A nanobody on the helix face of an HMA domain

The surface to be covered is a mostly oily patch with polar edges. Along one helix of the target lie Leu30, Lys31, Thr33, Val34, Val37 and Leu38, with Gln40 and Asp41 further along. Beside them sit Ser78 and Ile79, and the loop residues Thr28, Gly80 and Phe81. The target is an HMA domain-containing protein from Aequorivita.

Target sequence: MFELTTLDLNQTTTLNQQVLVFGSNIDTQLKETVVKVLLQDLPGVTDISVDRDNWERILRLECNPEVPSDLVVAKVRSIGFKCYELVG

The binder is a nanobody, a single antibody domain that grips mainly through three variable loops, CDR1, CDR2 and CDR3. Numbering is sequential along each chain.

Starting binder: QVQLQESGGGSVQAGGSLRLSCVASGSISRMLLVDWYRQAPGKQRELVAGILFNGKTKYGDFVKGRFTISRDNAKNTVYLQMDSLKPEDTAVYYCAALVSRGGEVEGDYWGHGTQVTVSS

Folding the sequences together gives this model.
């Protein structure tokens, strides 16, 4: 047995996480709570944070590289928030 | 415009129970989150309980187990059942809500508060 592919059996522990960053209108604690619960249901998301003190109300995700940023934007917008990707 | 009104507060002996109600009025598409907060004189406001759009509930660490939040969708009402009340639960209780209306998030909306007084 040369290699057991435990990575195929454990989708939550893989190495190459990406960081996605978005501007938003998440400017209160209640708004942050709702968006976090919404995004926790996405497969591959491991961390969600919001910098409400930033003028763009930065939404930050750590997630699997396969999570598309367009999917995140669409999902956040679907419950009525503003959301746009910040890529540089 | 959305308005929130709390009711069900009052005075009760320690060990007793109260049921608070938060009624939302106005044209809303969806209640995304309804929280109960409390504030005693000279203290910071603190989370008591919340119920989210997906039915998930949350509780403040020290009130979990004694209080139960629930929703009646037909009445646009969220309840806080408060059992085994203690004098330290004495506070003004506020409901707060985030809703969607016309495809946009709206809030935070706050009620006026209802007094809960627990005597020993």
């Amino acid at each position: 047995m040369f290699e057991l592919t435990t990575l195929d059996l454990n989708q939550t522990t893989t190495l190459n996480q990406q960081v996605l960053v978005f501007g938003s209108n998440i400017d209160t604690q209640l708004k942050e709570t709702v968006v976090k619960v919404l995004l926790q249901d996405l497969p591959g998301v491991t961390d969600i944070s919001v910098d409400r003190d930033n003028w763009e109300r930065i939404l930050r995700l750590e997630c699997n590289p396969e999570v598309p940023s367009d999917l995140v934007v669409a999902k956040v917008r679907s419950i009525g928030f503003k959301c746009y990707e910040l890529v540089g | 415009q959305v308005q929130l009104q709390e009711s069900g507060g009052g005075s009760v002996q320690a060990g007793g129970s109260l049921r608070l109600s938060c009624v939302a009025s106005g044209s809303i598409s969806r209640m995304l989150l309804v929280d109960w907060y409390r504030q005693a004189p000279g203290k910071q406001r603190e989370l008591v309980a919340g119920i989210l759009f997906n039915g998930k509930t949350k509780y403040g660490d020290f009130v979990k187990g004694r209080f139960t939040i629930s929703r009646d969708n037909a009445k646009n009402t969220v309840y806080l059942q408060m059992d085994s009340l203690k004098p330290e639960d004495t506070a003004v209780y506020y409901c707060a809500a985030l809703v969607s209306r016309g495809g946009e998030v709206e809030g935070d909306y706050w009620g006026h508060g209802t007094q809960v007084t627990v005597s020993s």

Everything said here about structure and binding comes from computational prediction, not from measurement.

In the starting model, binder residues Leu32 and Leu33 (CDR1), Leu52 and Phe53 (CDR2) and Leu98 (CDR3) cover the target's helix around Val34. Binder Val105 pairs backbone to backbone with target Gly80, and binder Asp108 hydrogen-bonds to target Thr28. Each variant below is compared with the reference, the best design so far.

Problem: In CDR2, is predicted binding gained or reduced with leucine 52 to valine and lysine 58 to arginine?

Solution: Gained, plainly, in the predictions, so both substitutions carry forward into a new reference. Leu52 touched target Val34 and Val37; Val52 keeps only Val37. Residue 58 stays at the margin, near Thr33 and now Val37. Neighbouring Phe53 gains Ile79 and gives up Leu38. Perhaps the smaller valine lets the loop settle better, but the two changes can't be separated.

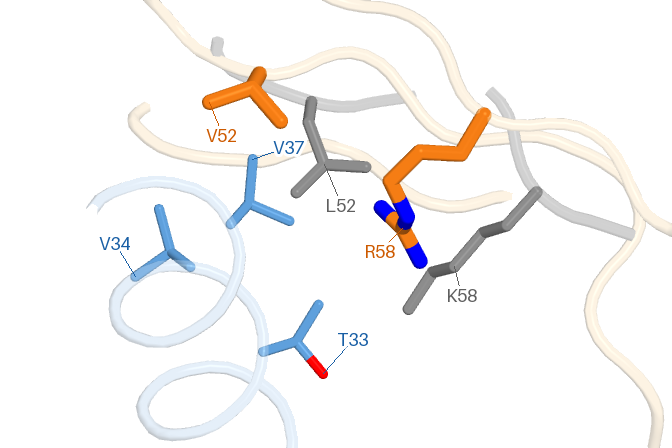
Leucine 52 to valine and lysine 58 to arginine, with the old side chains in gray, the new ones in orange and target Thr33, Val34 and Val37 in blue. Each close-up shows one of several predicted models, with close polar atoms joined by dashes; a bond that most other predictions lack is treated as absent in the text.

Problem: Would the variant with leucine 33 to glycine, phenylalanine 53 to tyrosine, arginine 58 to leucine and alanine 97 to valine be a stronger or a weaker candidate for binding the target?

Solution: Weaker, by prediction, and the reference stays. Leu33 lay against target Leu30, Thr33 and Val34, whereas glycine, with no side chain, only grazes Leu30 and Val34. Tyr53 keeps Ile79 but loses Val34. The lost oily contact at 33 is a likely contributor, though four changes came together.

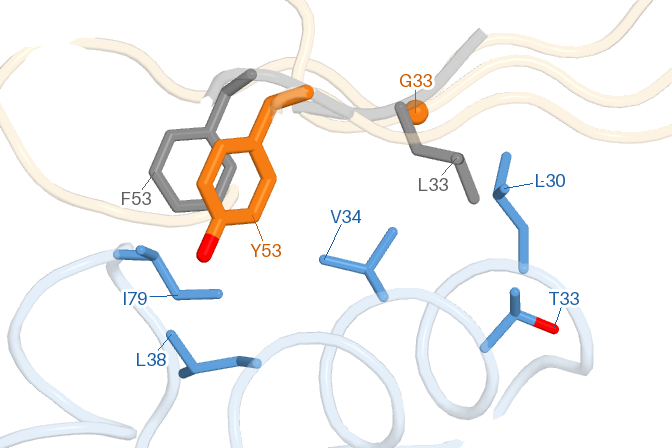
Phenylalanine 53 to tyrosine and leucine 33 to glycine, beside target Leu30, Thr33, Val34, Leu38 and Ile79.

Problem: If leucine 32 to threonine, alanine 96 to histidine, alanine 97 to serine and glycine 103 to glutamate were made, would you call the result a stronger or weaker predicted binder?

Solution: Weaker, by a wide margin, in the predictions; the reference is kept. In the reference all four positions make only light contact: Leu32 with target Val34 and Ile79, the two alanines with Leu30, and Gly103 with Gly80. The model finds no placement of this variant it trusts, so its new contacts can't be read. Three of the changes add polar or charged groups near an oily surface, and the fourth adds a hydroxyl, which may be part of the cost.

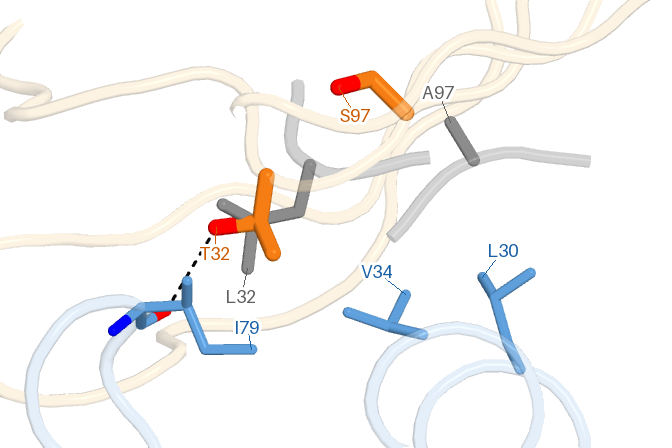
Leucine 32 to threonine and alanine 97 to serine, near target Leu30, Val34 and Ile79.

Problem: Is the variant with leucine 33 to glutamate, lysine 56 to threonine, leucine 98 to phenylalanine and valine 105 to serine predicted to strengthen or weaken binding to the target?

Solution: Predicted to weaken it greatly, so nothing is carried forward. The reference has Leu33 and Leu98 against the oily helix, Lys56 in a salt bridge with target Asp41, and Val105 against Lys31, Gly80 and Phe81. No reliable pose emerges for the variant. A charge at 33 suits oily neighbours poorly, and threonine cannot form the salt bridge, but the blame can't be divided.

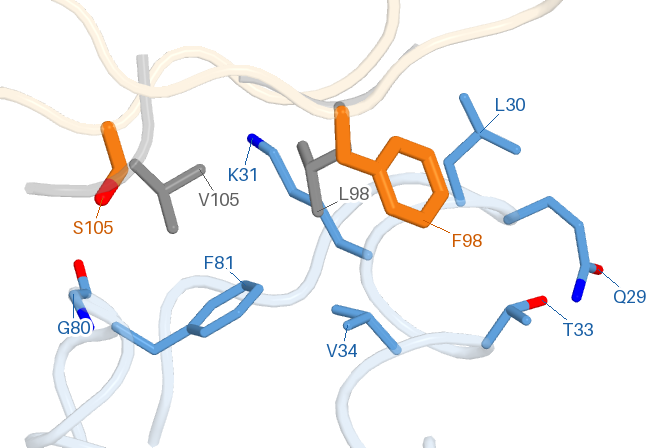
Valine 105 to serine and leucine 98 to phenylalanine, with the variant laid onto the earlier design's pose, near target Gln29, Leu30, Lys31, Thr33, Val34, Gly80 and Phe81.

Problem: Is predicted binding gained or reduced with leucine 32 to valine, leucine 33 to isoleucine, phenylalanine 53 to valine and glycine 107 to arginine?

Solution: Neither; predicted binding is about unchanged, and the reference stays. Val32 meets target Val34 and Ile79 more fully, and Ile33 keeps all three of Leu33's partners. Val53, smaller than phenylalanine, loses Val34 and only skims Ile79. Arg107 makes no steady contact. These gains and losses may offset one another, since the CDR1 changes swap one oily side chain for another.

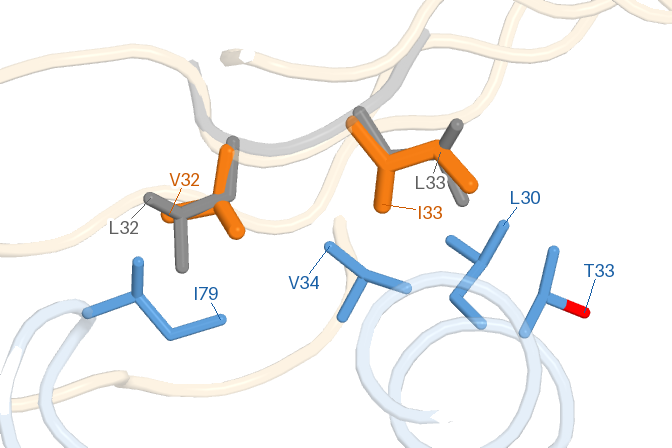
Leucine 33 to isoleucine and leucine 32 to valine, beside target Leu30, Thr33, Val34 and Ile79.

Problem: Would the variant with lysine 56 to proline and valine 105 to tyrosine be a stronger or a weaker candidate for binding the target?

Solution: Much weaker, according to the model, so the reference holds. Pro56 still touches target Val37, but the salt bridge to Asp41 is gone, as proline carries no charge. Tyr105 keeps Lys31 and Phe81 but loses contact with Gly80, including the backbone pairing. Either loss could matter; the pair doesn't say which does more.

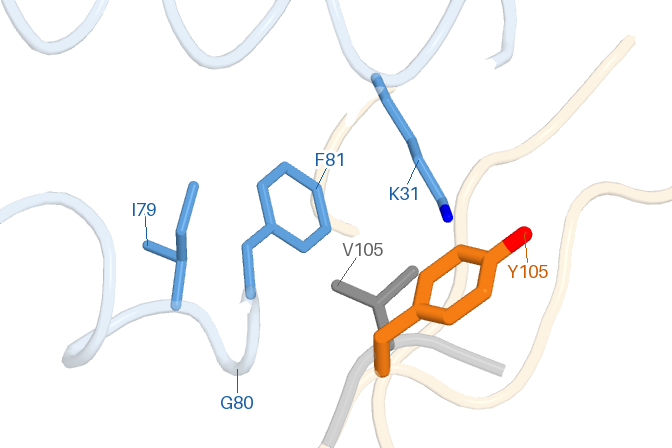
Valine 105 to tyrosine, near target Lys31, Ile79, Gly80 and Phe81.

Problem: If leucine 33 to phenylalanine, glycine 103 to aspartate, valine 105 to isoleucine and aspartate 108 to tyrosine were made, would you call the result a stronger or weaker predicted binder?

Solution: Far weaker, as modelled, and the reference is unchanged. Asp108 had a hydrogen bond to target Thr28 and contact with Leu30, while Leu33 and Val105 were well seated. With no dependable pose for the variant, the replacements' contacts are unknown. Bulkier side chains at three of these positions may simply not fit.

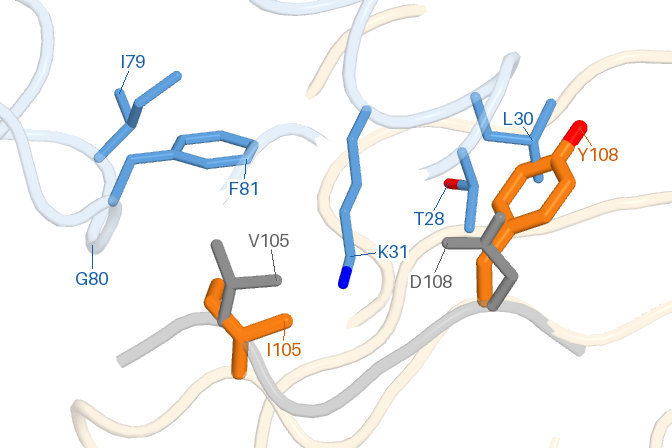
Valine 105 to isoleucine and aspartate 108 to tyrosine, with the variant laid onto the earlier design's pose, near target Thr28, Leu30, Lys31, Ile79, Gly80 and Phe81.

Problem: Is the variant with valine 52 to leucine and arginine 58 to tyrosine predicted to strengthen or weaken binding to the target?

Solution: Predicted to weaken it greatly; Val52 and Arg58 stay. This is a lesson in not counting contacts. Leu52 regains target Val34 alongside Val37, and Tyr58 sits firmly on Thr33 and Val37, while Phe53 loses Val34. More contact at the changed positions comes with a much poorer prediction, perhaps because the larger side chains crowd CDR2.

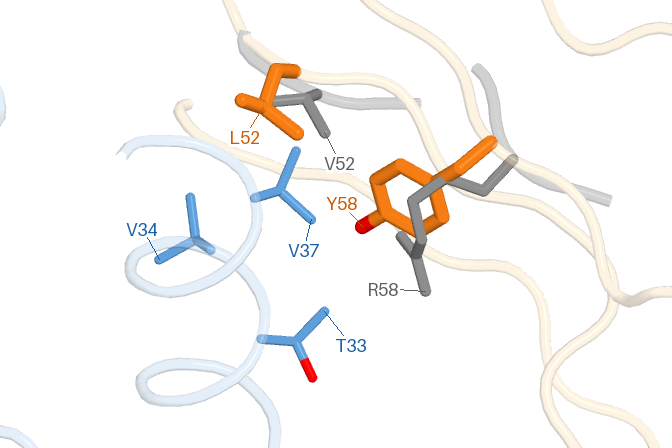
Valine 52 to leucine and arginine 58 to tyrosine, beside target Thr33, Val34 and Val37.

Problem: Is predicted binding gained or reduced with leucine 32 to isoleucine and aspartate 108 to glycine?

Solution: Reduced, on the model's reckoning, and the reference remains. Ile32 rests on target Val34, so that side stays oily. Gly108 has no side chain to replace the aspartate's hydrogen bond to Thr28, and it only skims Leu30. That lost polar contact is the likelier reason, though the pairing leaves it unproven.

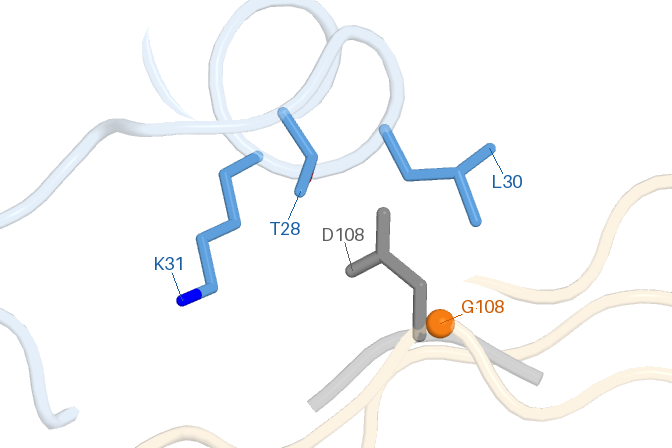
Aspartate 108 to glycine, near target Thr28, Leu30 and Lys31.

Problem: Would the variant with leucine 32 to alanine and glutamate 104 to glycine be a stronger or a weaker candidate for binding the target?

Solution: Much weaker, the predictions suggest, so neither change is kept. Ala32 still grazes target Val34 but no longer reaches Ile79. Residue 104 lightly touches Gly80 before and after. Alanine's small size probably leaves oily surface uncovered, yet such modest contact changes don't fully explain so large a drop.

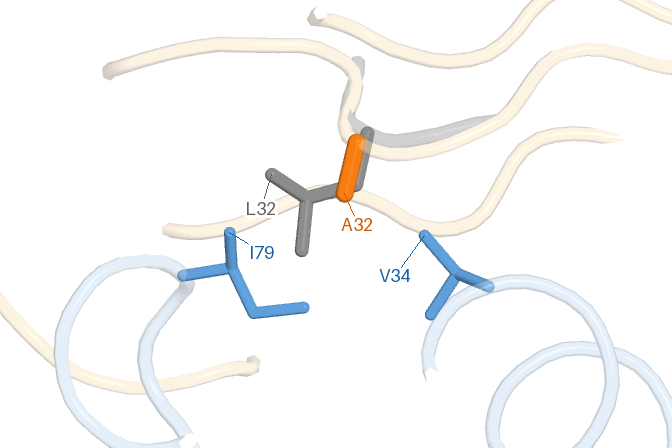
Leucine 32 to alanine, near target Val34 and Ile79.

Problem: If glycine 103 to serine and glycine 107 to lysine were made in CDR3, would you call the result a stronger or weaker predicted binder?

Solution: Neither; it is computed to be comparable, and the reference stays. Ser103 brushes target Gly80 just as Gly103 did. Lys107 loses a faint touch on Lys31, and Val105 loses its contact there too, while framework Tyr37 gains Leu30. Both changes sit at the rim, where small side-chain differences may count for little.

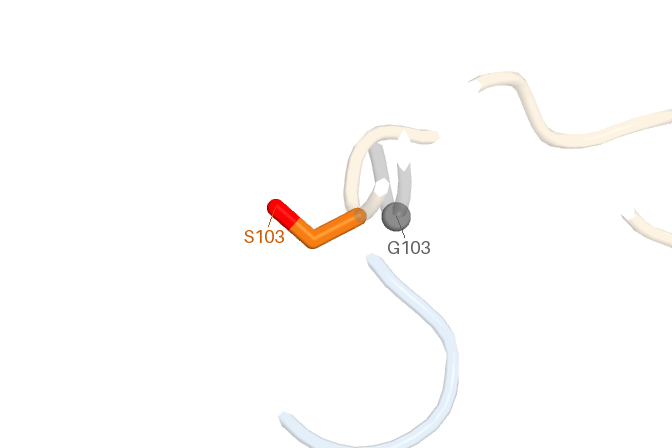
Glycine 103 to serine, with no target residue close enough to be drawn.

Problem: Is the variant with leucine 33 to arginine and aspartate 35 to glutamate predicted to strengthen or weaken binding to the target?

Solution: Predicted to weaken it severely, so Leu33 and Asp35 stay. Arg33 touches the same target residues as Leu33 did: Leu30, Thr33 and Val34. Glu35 reaches Leu30 more firmly than Asp35. The partners are kept but the chemistry changes, and placing a charged arginine against oily side chains is a plausible cost.

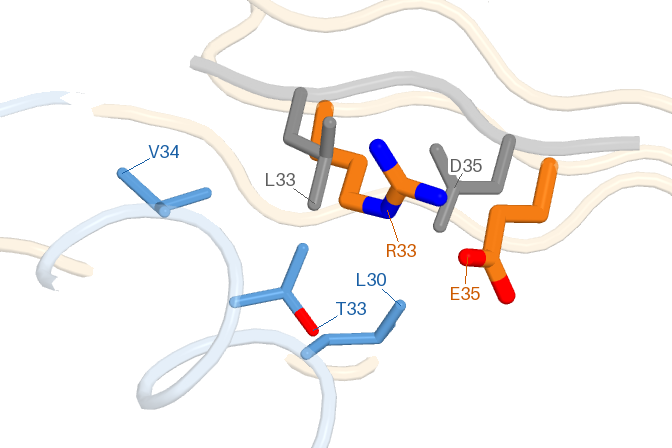
Leucine 33 to arginine and aspartate 35 to glutamate, beside target Leu30, Thr33 and Val34.

Problem: Is predicted binding gained or reduced with leucine 32 to tyrosine and aspartate 108 to asparagine?

Solution: Reduced, and heavily, in the model; the reference is kept. Tyr32 looks attractive, touching target Val34, Ile79 and Phe81 and hydrogen-bonding to the backbone of Ile79. But Asn108, which lacks aspartate's charge, loses the bond to Thr28, Phe53 loses Ile79, and Val105 loses its packing on Gly80. The new contacts may cost more elsewhere than they bring.

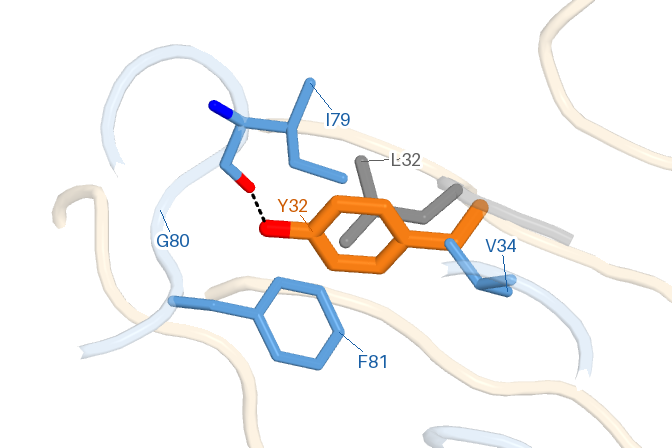
Leucine 32 to tyrosine, near target Val34, Ile79, Gly80 and Phe81.

Problem: Would the variant with leucine 98 to phenylalanine and glycine 103 to aspartate be a stronger or a weaker candidate for binding the target?

Solution: Far weaker, as predicted, and the reference stands. Leu98 lies against target Leu30, Lys31 and Val34, near the middle of the patch. The variant has no pose worth trusting, so nothing can be said of Phe98's contacts. Phenylalanine is oily too, so its bulk and ring shape are likelier problems than its polarity, with Asp103 a possible partner in the loss.

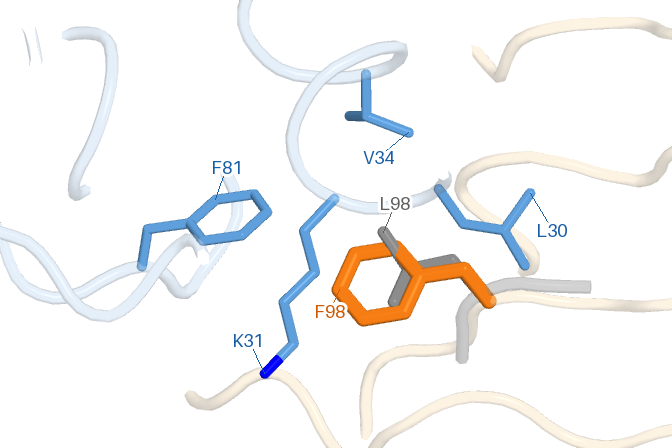
Leucine 98 to phenylalanine, near target Leu30, Lys31, Val34 and Phe81.

Problem: If phenylalanine 53 to arginine, alanine 96 to glycine, alanine 97 to tyrosine and aspartate 108 to tyrosine were made, would you call the result a stronger or weaker predicted binder?

Solution: Much weaker, by the model's estimate; none of the four is adopted. Phe53 covered target Val34 and Ile79, and Asp108 held Thr28. The variant's placement is too uncertain to read. A charge at 53 and the loss of the acidic group at 108 both run against the local chemistry, but neither can be singled out.

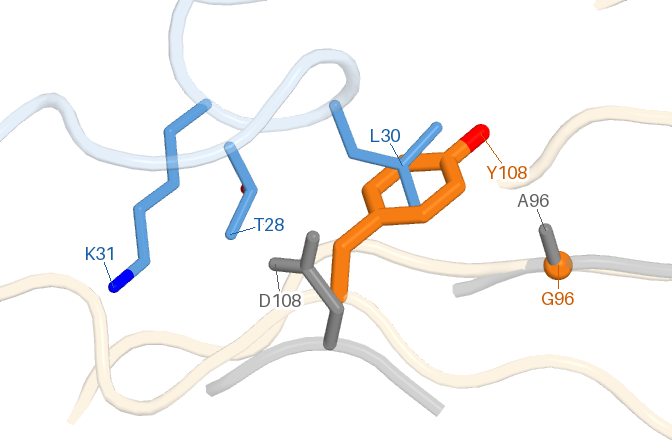
Aspartate 108 to tyrosine and alanine 96 to glycine, with the variant laid onto the earlier design's pose, near target Thr28, Leu30 and Lys31.

Problem: Is the variant with leucine 32 to isoleucine, valine 52 to proline, alanine 96 to tyrosine and leucine 98 to tyrosine predicted to strengthen or weaken binding to the target?

Solution: Predicted to weaken it by a large margin, leaving the reference in place. Val52 sat on target Val37, and Leu98 on Leu30, Lys31 and Val34. Again the model commits to no clear pose. Two large tyrosines in CDR3 may crowd the helix, though proline 52 could also contribute.

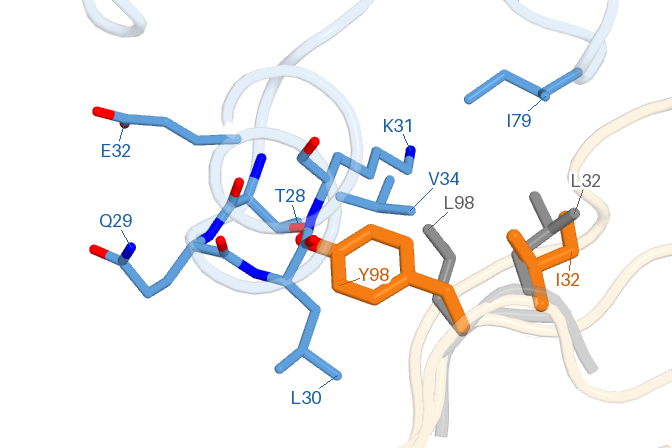
Leucine 98 to tyrosine and leucine 32 to isoleucine, with the variant laid onto the earlier design's pose, near target Thr28, Gln29, Leu30, Lys31, Glu32, Val34 and Ile79.

Problem: Is predicted binding gained or reduced with methionine 31 to isoleucine, valine 34 to threonine, serine 100 to threonine and glutamate 106 to alanine?

Solution: Gained, plainly, in the predictions, and all four substitutions join the reference. None of these positions had steady target contact before, and only Thr100 gains any, a light touch on Ile79. Instead, unchanged residues meet the target better: Leu32 on Val34, and Asp35 and Tyr37 on Leu30. The effect may be indirect, through the shape of the loops, but the contacts don't show how.

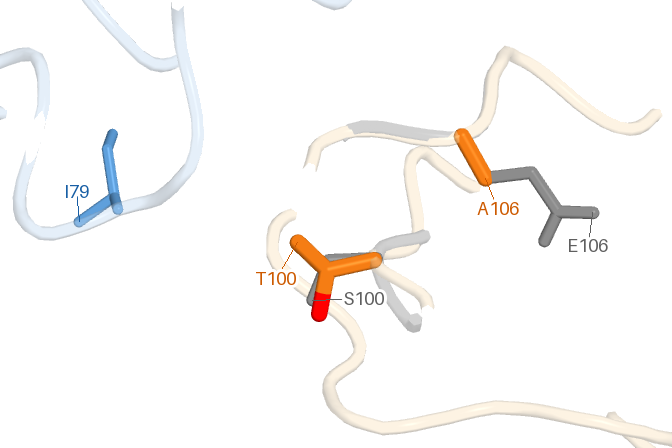
Serine 100 to threonine and glutamate 106 to alanine, near target Ile79.

Problem: Would the variant with valine 52 to serine and phenylalanine 53 to lysine be a stronger or a weaker candidate for binding the target?

Solution: Far weaker, in the model's view, so the new reference stays. Ser52 only grazes target Val37, and Lys53 holds nothing steadily where Phe53 had Val34 and Ile79. Ala96 picks up Leu30, which doesn't make up for it. Polar and charged groups in place of oily ones is a fitting explanation for the pair.

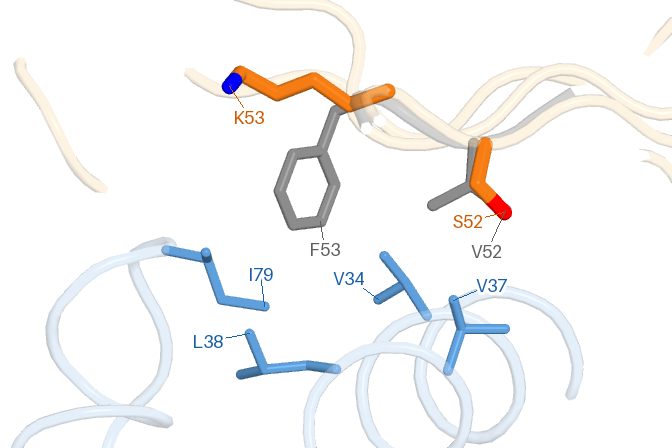
Phenylalanine 53 to lysine and valine 52 to serine, near target Val34, Val37, Leu38 and Ile79.

Problem: If arginine 30 to leucine and leucine 32 to tyrosine were made in CDR1, would you call the result a stronger or weaker predicted binder?

Solution: Weaker, and by a lot, as computed; the reference is retained. Leu30 of the binder loses Arg30's light touch on target Ser78 and Ile79. Tyr32 again packs on Val34 and Ile79 and bonds to the backbone of Ile79. Yet Phe53 loses Val34, and Val105 loses both Lys31 and its backbone pairing with Gly80. Tyrosine's extra size may disturb these neighbours.

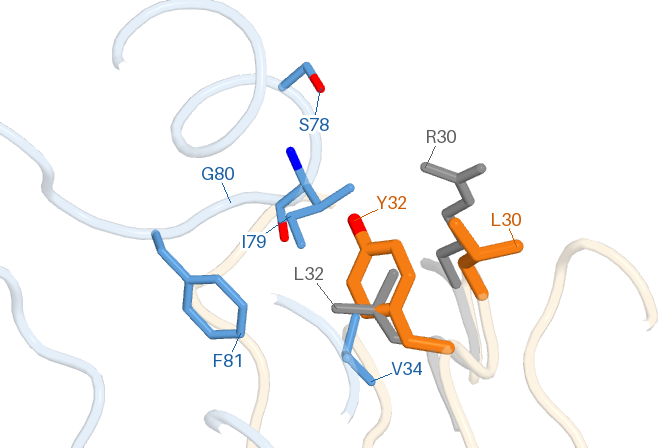
Leucine 32 to tyrosine and arginine 30 to leucine, near target Val34, Ser78, Ile79, Gly80 and Phe81.

The overall best is therefore the reference carrying Val52 and Arg58 together with Ile31, Thr34, Thr100 and Ala106. It is predicted to be a far better binder than the starting design, with a confidently modelled interface.

Final binder: QVQLQESGGGSVQAGGSLRLSCVASGSISRILLTDWYRQAPGKQRELVAGIVFNGKTRYGDFVKGRFTISRDNAKNTVYLQMDSLKPEDTAVYYCAALVTRGGEVAGDYWGHGTQVTVSS

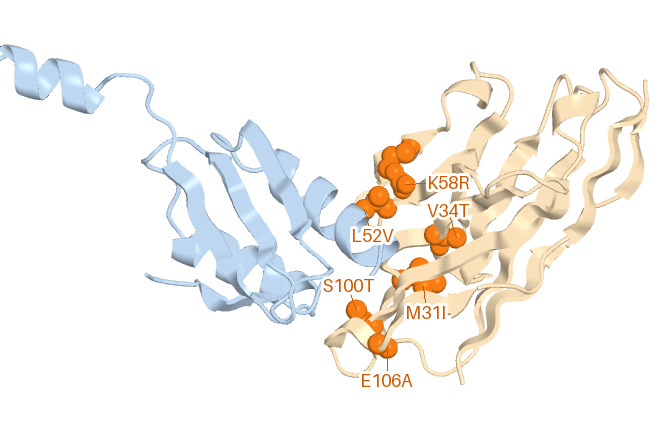
The whole final complex, with the target in pale blue, the binder in pale orange and the side chains that differ from the start as orange spheres.

What does this target want from a binder? The predictions favor oily side chains of moderate size against the helix around Leu30, Val34 and Val37. At binder position 33, leucine serves well and isoleucine appears tolerated; glycine, phenylalanine and charged residues all appear in weaker variants. At 32, leucine is favored and valine seems acceptable, while alanine, threonine and tyrosine accompany large losses. At 98, keep leucine rather than an aromatic ring. At 52, valine looks best, and at 53 an oily residue, preferably phenylalanine, never a positive charge.

The edges call for different chemistry. Aspartate 108 is favored for its hydrogen bond to Thr28, valine 105 for its place beside Gly80 and Phe81, and lysine 56 for its salt bridge with Asp41. Arginine suits 58. Position 103 accepts serine in one comparable variant, whereas acidic residues there appear only in much weaker ones.

Every variant combined several substitutions, so these preferences are patterns, not isolated effects. The broadest caution is that added contacts did not reliably bring a better prediction: fit with the neighbouring residues seems to matter as much.